Antibody Fv design against a four helix bundle protein from Candidatus Magasanikbacteria

Target sequence: MDILQKPLMQRADQLAHAVYDILPSFPAEEKFGIVSQIRRAVISIPSNIIEGYARTKSGTFVYHLEVSYGSLMELKYQLFFSCKRGYISALEYQRCWNLMDEVGRMLWKSIDTMKSKRT

Starting Fv, numbered sequentially along each chain: VH: QVQLQQSGPGLVKPSQTLSLTCTVAGGSNIMKDYEFSWIRQPAGKGLEWIGRISDTGLADYNPSLKSRVTISVDTSKNQFSLRLSSVTAEDTAVYYCAREAIQLSEDDEDPYVWGKGTTVTVSS VL: AIRMTQSPSSLSASVGDRVTITCQASQDVVVLLNWYQQKPGKAPKLLIYVAKILHTGVPSRFSGSGFGTDFTFTISSLQPEDIATYYCQQTYFTVYTFGQGTKLEIK

The two are predicted to dock like this:
Amino acid sequence: MDILQKPLMQRADQLAHAVYDILPSFPAEEKFGIVSQIRRAVISIPSNIIEGYARTKSGTFVYHLEVSYGSLMELKYQLFFSCKRGYISALEYQRCWNLMDEVGRMLWKSIDTMKSKRT
Amino acid sequence: QVQLQQSGPGLVKPSQTLSLTCTVAGGSNIMKDYEFSWIRQPAGKGLEWIGRISDTGLADYNPSLKSRVTISVDTSKNQFSLRLSSVTAEDTAVYYCAREAIQLSEDDEDPYVWGKGTTVTVSS
Amino acid sequence: AIRMTQSPSSLSASVGDRVTITCQASQDVVVLLNWYQQKPGKAPKLLIYVAKILHTGVPSRFSGSGFGTDFTFTISSLQPEDIATYYCQQTYFTVYTFGQGTKLEIK
């Protein structure tokens, strides 16, 4: 699918897998706590990018990118909190951070570009 | 072993544009999933980060350089470059390029690689 | 932009001494802090990343610790070849910043 080959989608997919790889190391008592929140946030990122591309006719592309960006901000906090709690190692945090930073910069630039064109 | 090879002139006149190129060598797929940076150091002074560019062309710059800087990447040539416009004597420094892995992997022995530096003098 | 402050700016120590350098970030950088060693006339060499992980080939006498805003770099037993300037660097914010450096000398 052409959507999955776009650089933004590739990074969002890499991020989702990197985050899923660290979730098993969380404490069992967080299974329905922060792990559930992290899982929801990280999957929402690529899902909303896809939704935006699928609905280009409706003019909602920027809206879905903004929802994706919001989910990314939630994920950033959740992983920051998890690192402070010792749920994830510094190396695990660095791996996810690099991908979150890249996806965030891509989303921000795409949103900014689209809003500038509407003026 | 991945290596960064720097090229560009060592002497630039004031008000001209400084142009440096860094070539990544020593492997295949050495550009994908990496970020590329420029750092400089005036003689006897500390390190100053200039900016970075991802393999997809997304760049960020140090605000102190006030839009005089452009970093570009050409993945087909395994190169990234620095352009710094309107140079003055204050831009005299050693310029380093660096490559940093976006996704850390246990199989990547070179997740952080620096070039040896290029001494650039801005002088009439 | 985030400020990175190293202490001390310079330090004299004897071979065999335990050496400690600190780095304070003006804002929380979690664990995204690197330590570099730079010998005169040479490019900086990465010693430690993510606050505490030794880069490949770095001797075990080097260590790092810290979280948030306060970070420590330690040489457990100073060797003659450790004479250098040491820099911390944060990579949490979009604009990366280095500390001002700590020059380490032998007494």
């Amino acid at each position: 699918m052409d959507i999955l080959q776009k650089p933004l989608m590739q990074r969002a997919d890499q991020l989702a897998h990197a985050v899923y790889d660290i979730l098993p190391s969380f404490p069992a008592e967080e299974k329905f706590g922060i792990v559930s929140q992290i899982r929801r946030a990280v999957i929402s990122i690529p899902s909303n990018i896809i939704e935006g591309y699928a609905r280009t006719k409706s003019g909602t592309f920027v809206y879905h990118l903004e929802v994706s960006y919001g989910s990314l901000m939630e994920l950033k906090y959740q992983l920051f909190f998890s690192c402070k709690r010792g749920y994830i190692s510094a190396l695990e945090y660095q791996r996810c951070w690099n991908l979150m930073d890249e996806v965030g910069r891509m989303l921000w630039k795409s949103i900014d570009t689209m809003k500038s064109k509407r003026t | 072993q991945v290596q960064l090879q720097q090229s560009g002139p060592g002497l630039v006149k004031p008000s001209q544009t400084l142009s440096l190129t860094c070539t990544v060598a020593g492997g295949s797929n050495i550009m994908k999933d990496y970020e590329f940076s420029w750092i400089r150091q005036p003689a006897g002074k500390g390190l100053e980060w200039i900016g970075r560019i991802s393999d997809t062309g997304l760049a960020d710059y140090n605000p102190s350089l006030k839009s005089r800087v452009t970093i570009s990447v050409d993945t087909s040539k395994n190169q990234f470059s620095l352009r710094l416009s309107s140079v003055t004597a204050e831009d005299t420094a050693v310029y380093y390029c660096a490559r940093e892995a976006i996704q850390l992997s246990e199989d990547d022995e070179d997740p952080y690689v620096w070039g040896k530096g290029t001494t650039v003098t801005v002088s009439s | 932009a985030i400020r990175m402050t190293q202490s001390p700016s310079s330090l004299s120590a004897s071979v065999g001494d335990r050496v400690t350098i600190t780095c304070q970030a003006s804002q929380d950088v979690v664990v995204l802090l690197n330590w570099y060693q730079q010998k005169p006339g040479k490019a900086p060499k990465l010693l430690i990343y993510v606050a505490k992980i030794l880069h490949t080939g770095v001797p075990s006498r080097f260590s790092g610790s810290g979280f948030g805003t306060d970070f420590t770099f330690t040489i457990s037993s100073l060797q003659p070849e450790d004479i250098a300037t040491y820099y911390c660097q944060q990579t949490y914010f979009t604009v990366y910043t280095f500390g001002q450096g700590t020059k380490l000398e032998i007494k």

All structures and outcomes here are computed, and none has been tested experimentally.

1. Alanine goes in place of heavy-chain Thr56, and isoleucine in place of light-chain Asp28. Predicted binding is greatly reduced. Thr56 rests against target Met106 in the starting design, while Asp28 grazes target Phe80 and Lys84. The mutant cannot be placed reliably, so the cause is unclear.

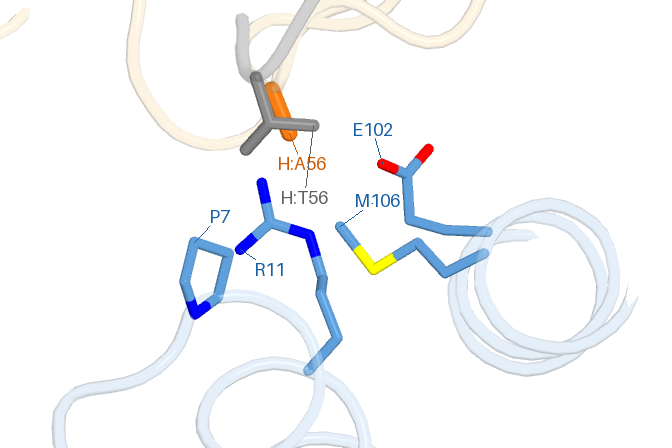
Alanine in place of heavy-chain Thr56, overlaid on the earlier pose near target Glu102 and Met106, with the old side chain gray, the new orange and target residues blue. In every panel, a dashed line is a polar contact in that particular model; some don't hold up in repeat predictions, and the text doesn't count them.

2. The heavy chain takes proline in place of Ser28 and isoleucine in place of Leu104. Predicted affinity increases, making this mutant the incumbent. Position 28 makes no lasting contact either way. In CDR-H3, position 104 keeps target Gln94 and trades Arg95 for Leu91, a plausible hydrophobic partner. Heavy-chain Tyr112 also gains a hydrogen bond to target Gln94.

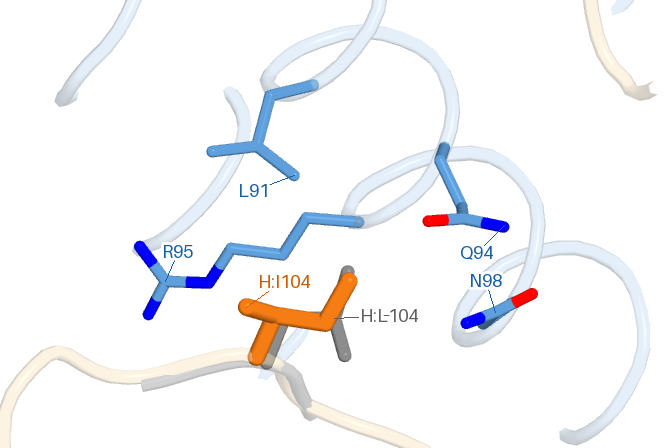
Isoleucine in place of heavy-chain Leu104, near target Leu91, Gln94 and Arg95.

3. The heavy chain takes phenylalanine in place of Asp33, asparagine in place of Arg52, tyrosine in place of Ser54 and glycine in place of Asp60. Predicted affinity decreases sharply. Salt bridges vanish between Asp33 and target Arg11, Arg52 and target Asp101, and Asp60 and target Arg105. New aromatic packing and hydrogen bonds apparently cannot replace this charge pairing.

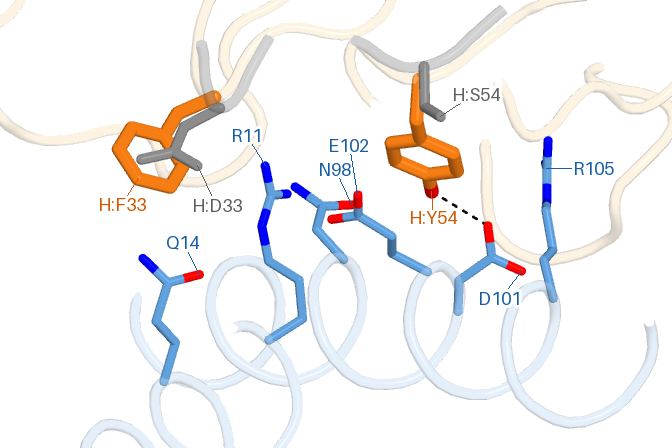
Tyrosine in place of heavy-chain Ser54 and phenylalanine in place of Asp33, near target Arg11, Asp101, Glu102 and Arg105.

4. CDR-H3 takes tyrosine in place of heavy-chain Glu100 and proline in place of Glu109. Predicted binding is improved, and both edits enter the incumbent. Glu100 only brushed target Gln94 and Asn98, and neither new residue holds a contact. Heavy-chain Ile104 now reaches target Arg95, so an indirect effect on loop shape is possible.

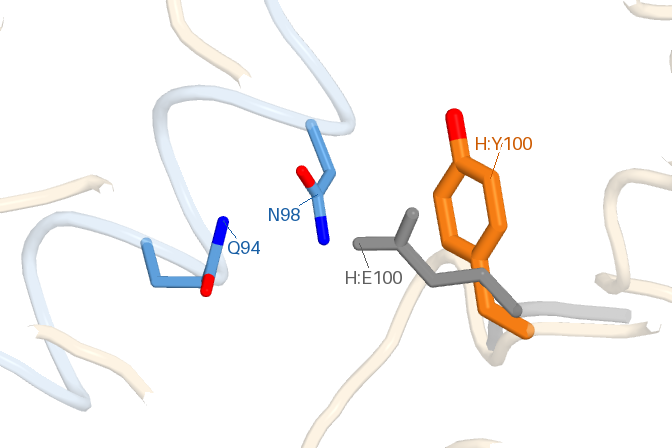
Tyrosine in place of heavy-chain Glu100, near target Gln94 and Asn98.

5. The heavy chain takes serine in place of Pro28, threonine in place of Gln103, leucine in place of Ile104 and threonine in place of Ser105. Predicted binding is reduced. The shorter Thr103 loses target Gln14 and most of its contact with Leu99. Heavy-chain positions 104, 105 and 106 all lose target Leu91, suggesting a looser CDR-H3.

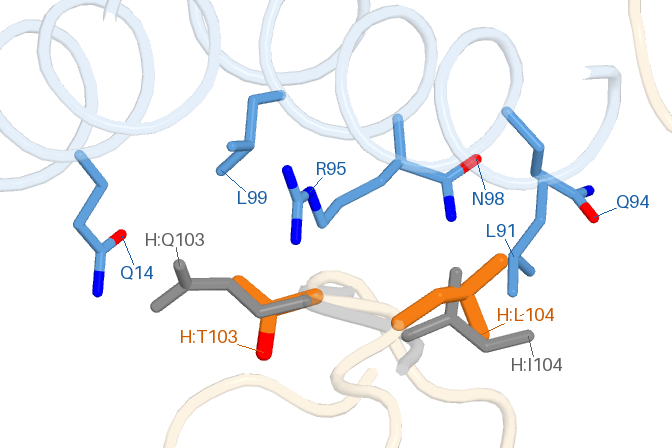
Leucine in place of heavy-chain Ile104 and threonine in place of Gln103, near target Gln14, Leu91 and Leu99.

6. Histidine goes in place of heavy-chain Leu58, and phenylalanine in place of light-chain Tyr92. Predicted affinity decreases. Leu58 lies against target Arg105, Met106 and Lys109, with a backbone hydrogen bond to Arg105, whereas histidine only skims them. Phe92 keeps target Trp97 and adds a backbone hydrogen bond, making the polar ring at 58 the likelier cause.

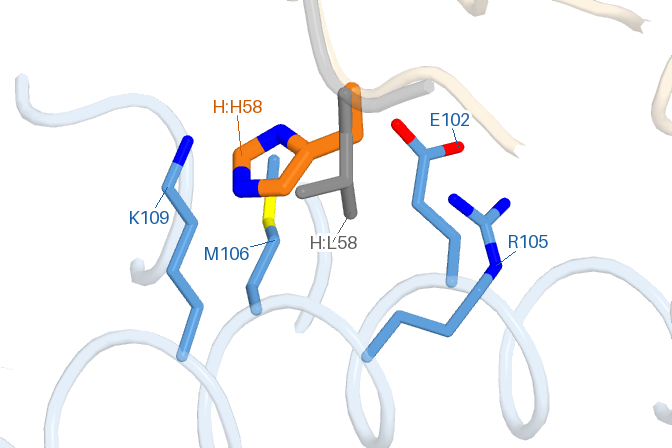
Histidine in place of heavy-chain Leu58, near target Arg105, Met106 and Lys109.

7. This mutant has serine in place of heavy-chain Lys32, glutamine in place of heavy-chain Ile102, alanine in place of light-chain Asp28 and histidine in place of light-chain Leu32. Predicted binding is greatly reduced, and no dependable pose emerges. In the incumbent, Ile102 covers target Asn98 and Leu99, Leu32 covers target Tyr93, Gln94 and Trp97, and Asp28 pairs with target Lys84. Losing nonpolar packing or that salt bridge could be responsible.

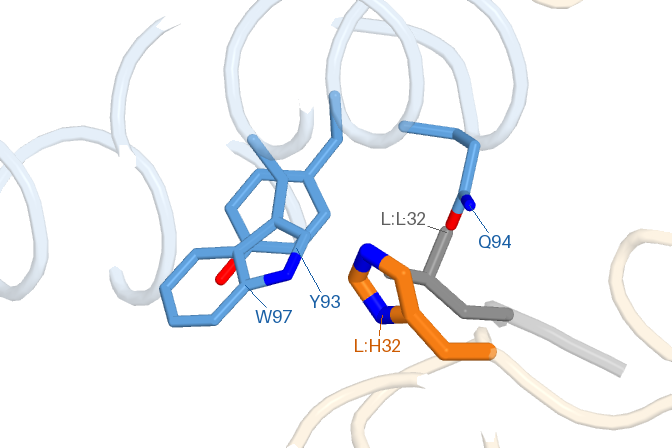
Histidine in place of light-chain Leu32, near target Tyr93, Gln94 and Trp97.

8. The heavy chain takes histidine in place of Asp33, glutamate in place of Ile104 and valine in place of Ser105, and the light chain arginine in place of Leu32. Predicted affinity decreases steeply. The binding geometry is uncertain, but the edits remove the acid facing target Arg11 and put charges where nonpolar side chains met target Leu91 and Trp97. Any of these could be costly.

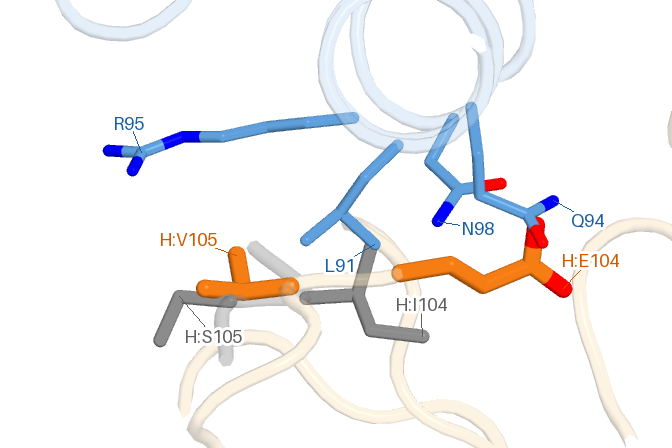
Glutamate in place of heavy-chain Ile104 and valine in place of Ser105, overlaid on the earlier pose near target Leu91 and Arg95.

9. Asparagine goes in place of heavy-chain Asp33, and proline in place of light-chain Val31. Predicted binding is much reduced. Asn33 hydrogen-bonds to target Arg11 and Gln14 but cannot keep the Arg11 salt bridge, while Pro31 retains target Ala90. The missing charge is a likely cause, although CDR-H3 also loses packing on target Gln14 and Arg95.

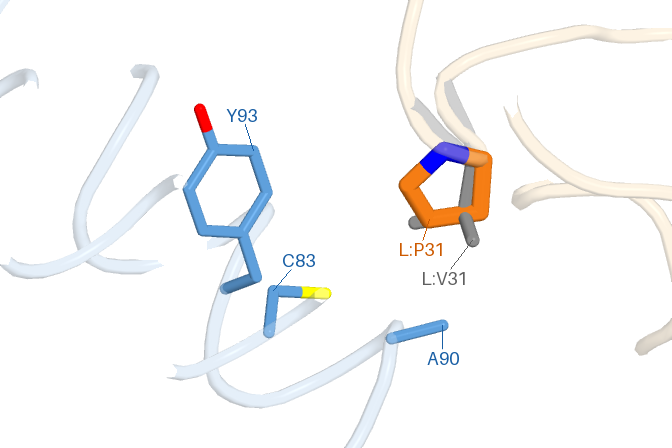
Proline in place of light-chain Val31, near target Cys83, Ala90 and Tyr93.

10. CDR-H2 takes valine in place of heavy-chain Arg52 and asparagine in place of Leu58. The result is a large decrease in predicted affinity, with no trustworthy pose. Valine cannot reproduce the salt bridge to target Asp101, and polar asparagine probably suits target Met106 less well than leucine does.

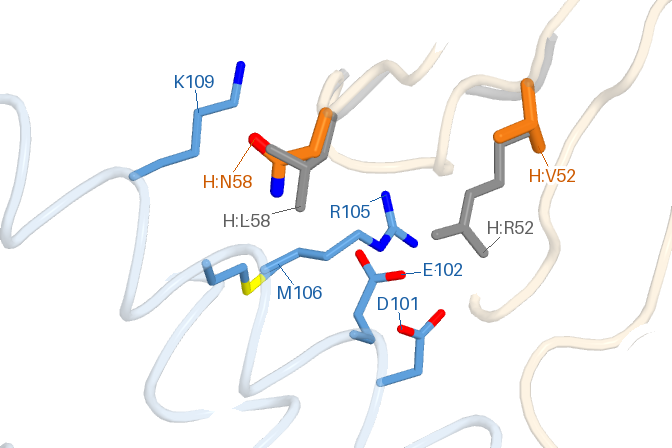
Asparagine in place of heavy-chain Leu58 and valine in place of Arg52, overlaid on the earlier pose near target Asp101, Arg105 and Met106.

11. The heavy chain takes threonine in place of Ser54 and phenylalanine in place of Asp60. Predicted binding is reduced. Thr54 preserves the hydrogen bond to target Glu102. Phe60 leans on target Arg105 instead of pairing with its charge, and heavy-chain Glu35 loses its salt bridge there too. That arginine seems to need an acidic partner.

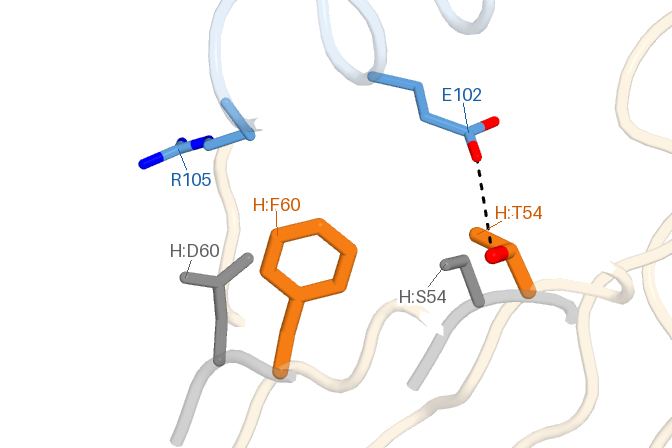
Threonine in place of heavy-chain Ser54 and phenylalanine in place of Asp60, near target Glu102 and Arg105.

12. The heavy chain takes glutamate in place of Gln103 and leucine in place of Ile104, and the light chain isoleucine in place of Val30 and phenylalanine in place of Tyr92. Predicted affinity decreases greatly. Glu103 leaves target Gln14 and Leu99 for a salt bridge with Arg95, which Leu104 no longer contacts. Both light-chain positions keep their partners. These shifts do not clearly explain so large a loss.

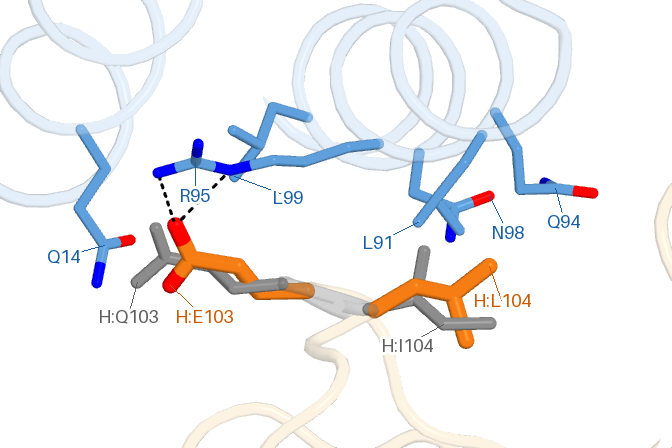
Leucine in place of heavy-chain Ile104 and glutamate in place of Gln103, near target Gln14, Arg95 and Leu99.

13. The heavy chain takes valine in place of Leu58 and alanine in place of Ser105. Predicted binding is strongly reduced. Val58 holds target Arg105 but loses Met106 and Lys109. Ala105 remains peripheral, while its neighbours Gln103 and Ile104 lose target Gln14 and Arg95, respectively. Either loop could account for the decrease.

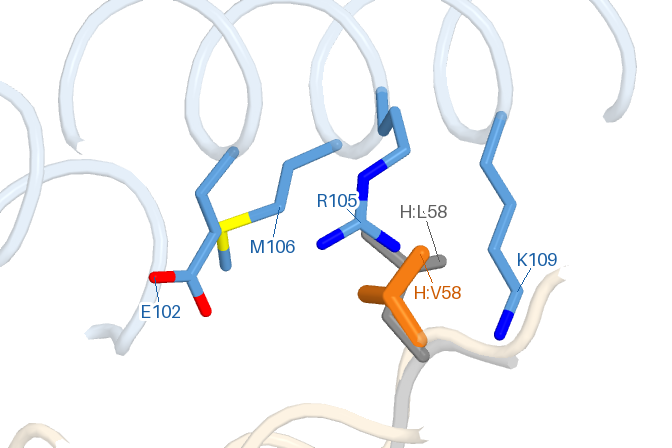
Valine in place of heavy-chain Leu58, near target Arg105, Met106 and Lys109.

14. Asparagine goes in place of heavy-chain Ile102, and leucine in place of light-chain Val31. Predicted affinity decreases sharply, and the model finds no convincing placement. As in mutant 7, a polar residue replaces the isoleucine against target Asn98 and Leu99, though the larger leucine might also crowd target Ala90.

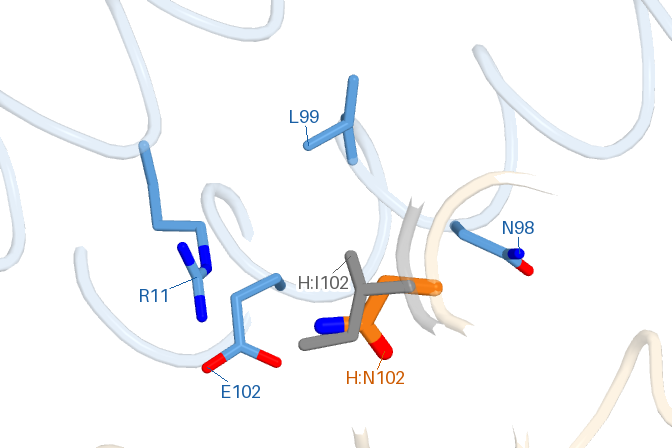
Asparagine in place of heavy-chain Ile102, overlaid on the earlier pose near target Asn98 and Leu99.

15. The heavy chain takes glutamine in place of Glu35, valine in place of Leu58 and methionine in place of Pro111, and the light chain glutamine in place of Thr91. Predicted binding is improved, and this becomes the incumbent. Gln35 gives up a salt bridge to target Arg105 but plausibly relieves repulsion from target Glu102. Gln91 adds a backbone hydrogen bond with target Trp97, and Met111 makes no stable contact. Unlike in mutant 13, Val58 retains target Met106, so its effect seems to depend on the accompanying edits.

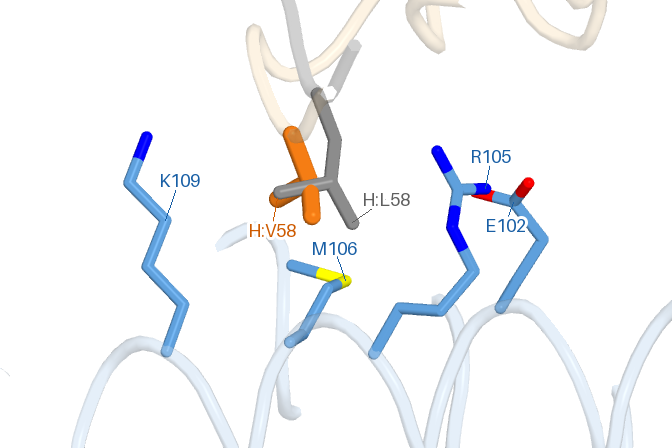
Valine in place of heavy-chain Leu58, near target Glu102, Arg105 and Met106.

16. Leucine goes in place of heavy-chain Ile104, while the light chain takes alanine in place of Leu32, asparagine in place of Gln91 and arginine in place of Tyr92. Predicted affinity decreases. Leu104 loses target Arg95, Ala32 falls short of target Tyr93 and Trp97, and Asn91 loses the Trp97 hydrogen bond. Arg92 still contacts that tryptophan, but poorer coverage of the aromatic patch probably contributes.

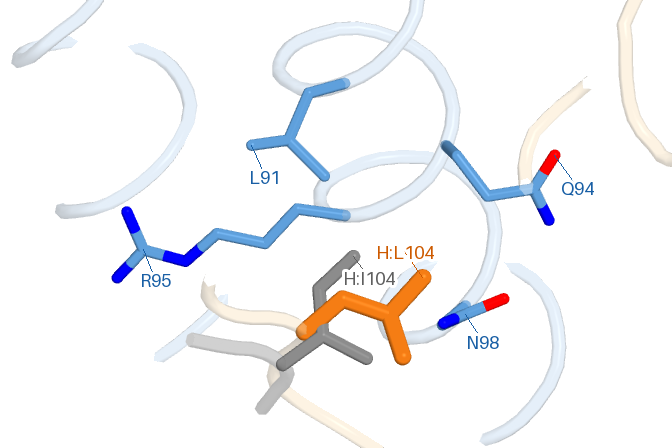
Leucine in place of heavy-chain Ile104, near target Leu91, Gln94 and Arg95.

The best design is mutant 15, which carries the edits of mutants 2, 4 and 15 and has far better predicted binding than the start.

Final Fv: VH: QVQLQQSGPGLVKPSQTLSLTCTVAGGPNIMKDYQFSWIRQPAGKGLEWIGRISDTGVADYNPSLKSRVTISVDTSKNQFSLRLSSVTAEDTAVYYCARYAIQISEDDPDMYVWGKGTTVTVSS VL: AIRMTQSPSSLSASVGDRVTITCQASQDVVVLLNWYQQKPGKAPKLLIYVAKILHTGVPSRFSGSGFGTDFTFTISSLQPEDIATYYCQQQYFTVYTFGQGTKLEIK

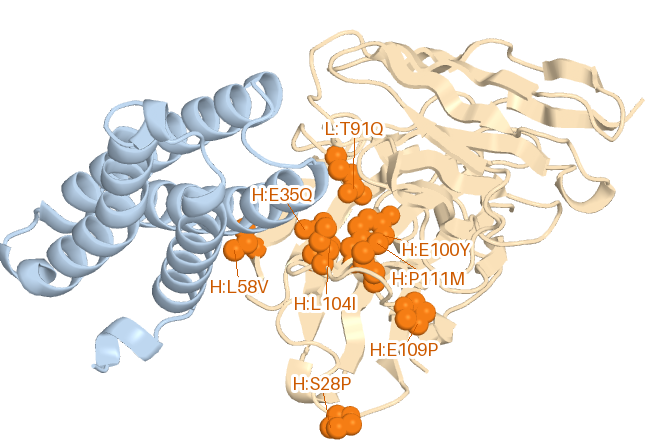
The final complex, with the target pale blue, the binder pale orange and side chains differing from the start as orange spheres.

Because edits always came in groups, preferences at single positions are inferences. On the target's charged patch, the predictions favor heavy-chain acids at 33 and 55 for target Arg11, an acid at 60 for target Arg105, and arginine at 52 for target Asp101. Near target Glu102, they favor a small hydroxyl at heavy-chain 54 and accept neutral glutamine at 35.

Elsewhere they favor aliphatic packing: heavy-chain leucine or, depending on context, valine at 58 against target Met106, and isoleucine at 102 and 104 against target Asn98 and Leu91. On the light chain, Val30 meets target Phe80 and Cys83, Asp28 pairs with target Lys84, and Leu32, Gln91 and Tyr92 surround target Trp97.

The predictions argue against neutralizing heavy-chain Asp33, Arg52 or Asp60, placing polar side chains at heavy-chain 58, 102 or 104, and shrinking or charging light-chain Leu32.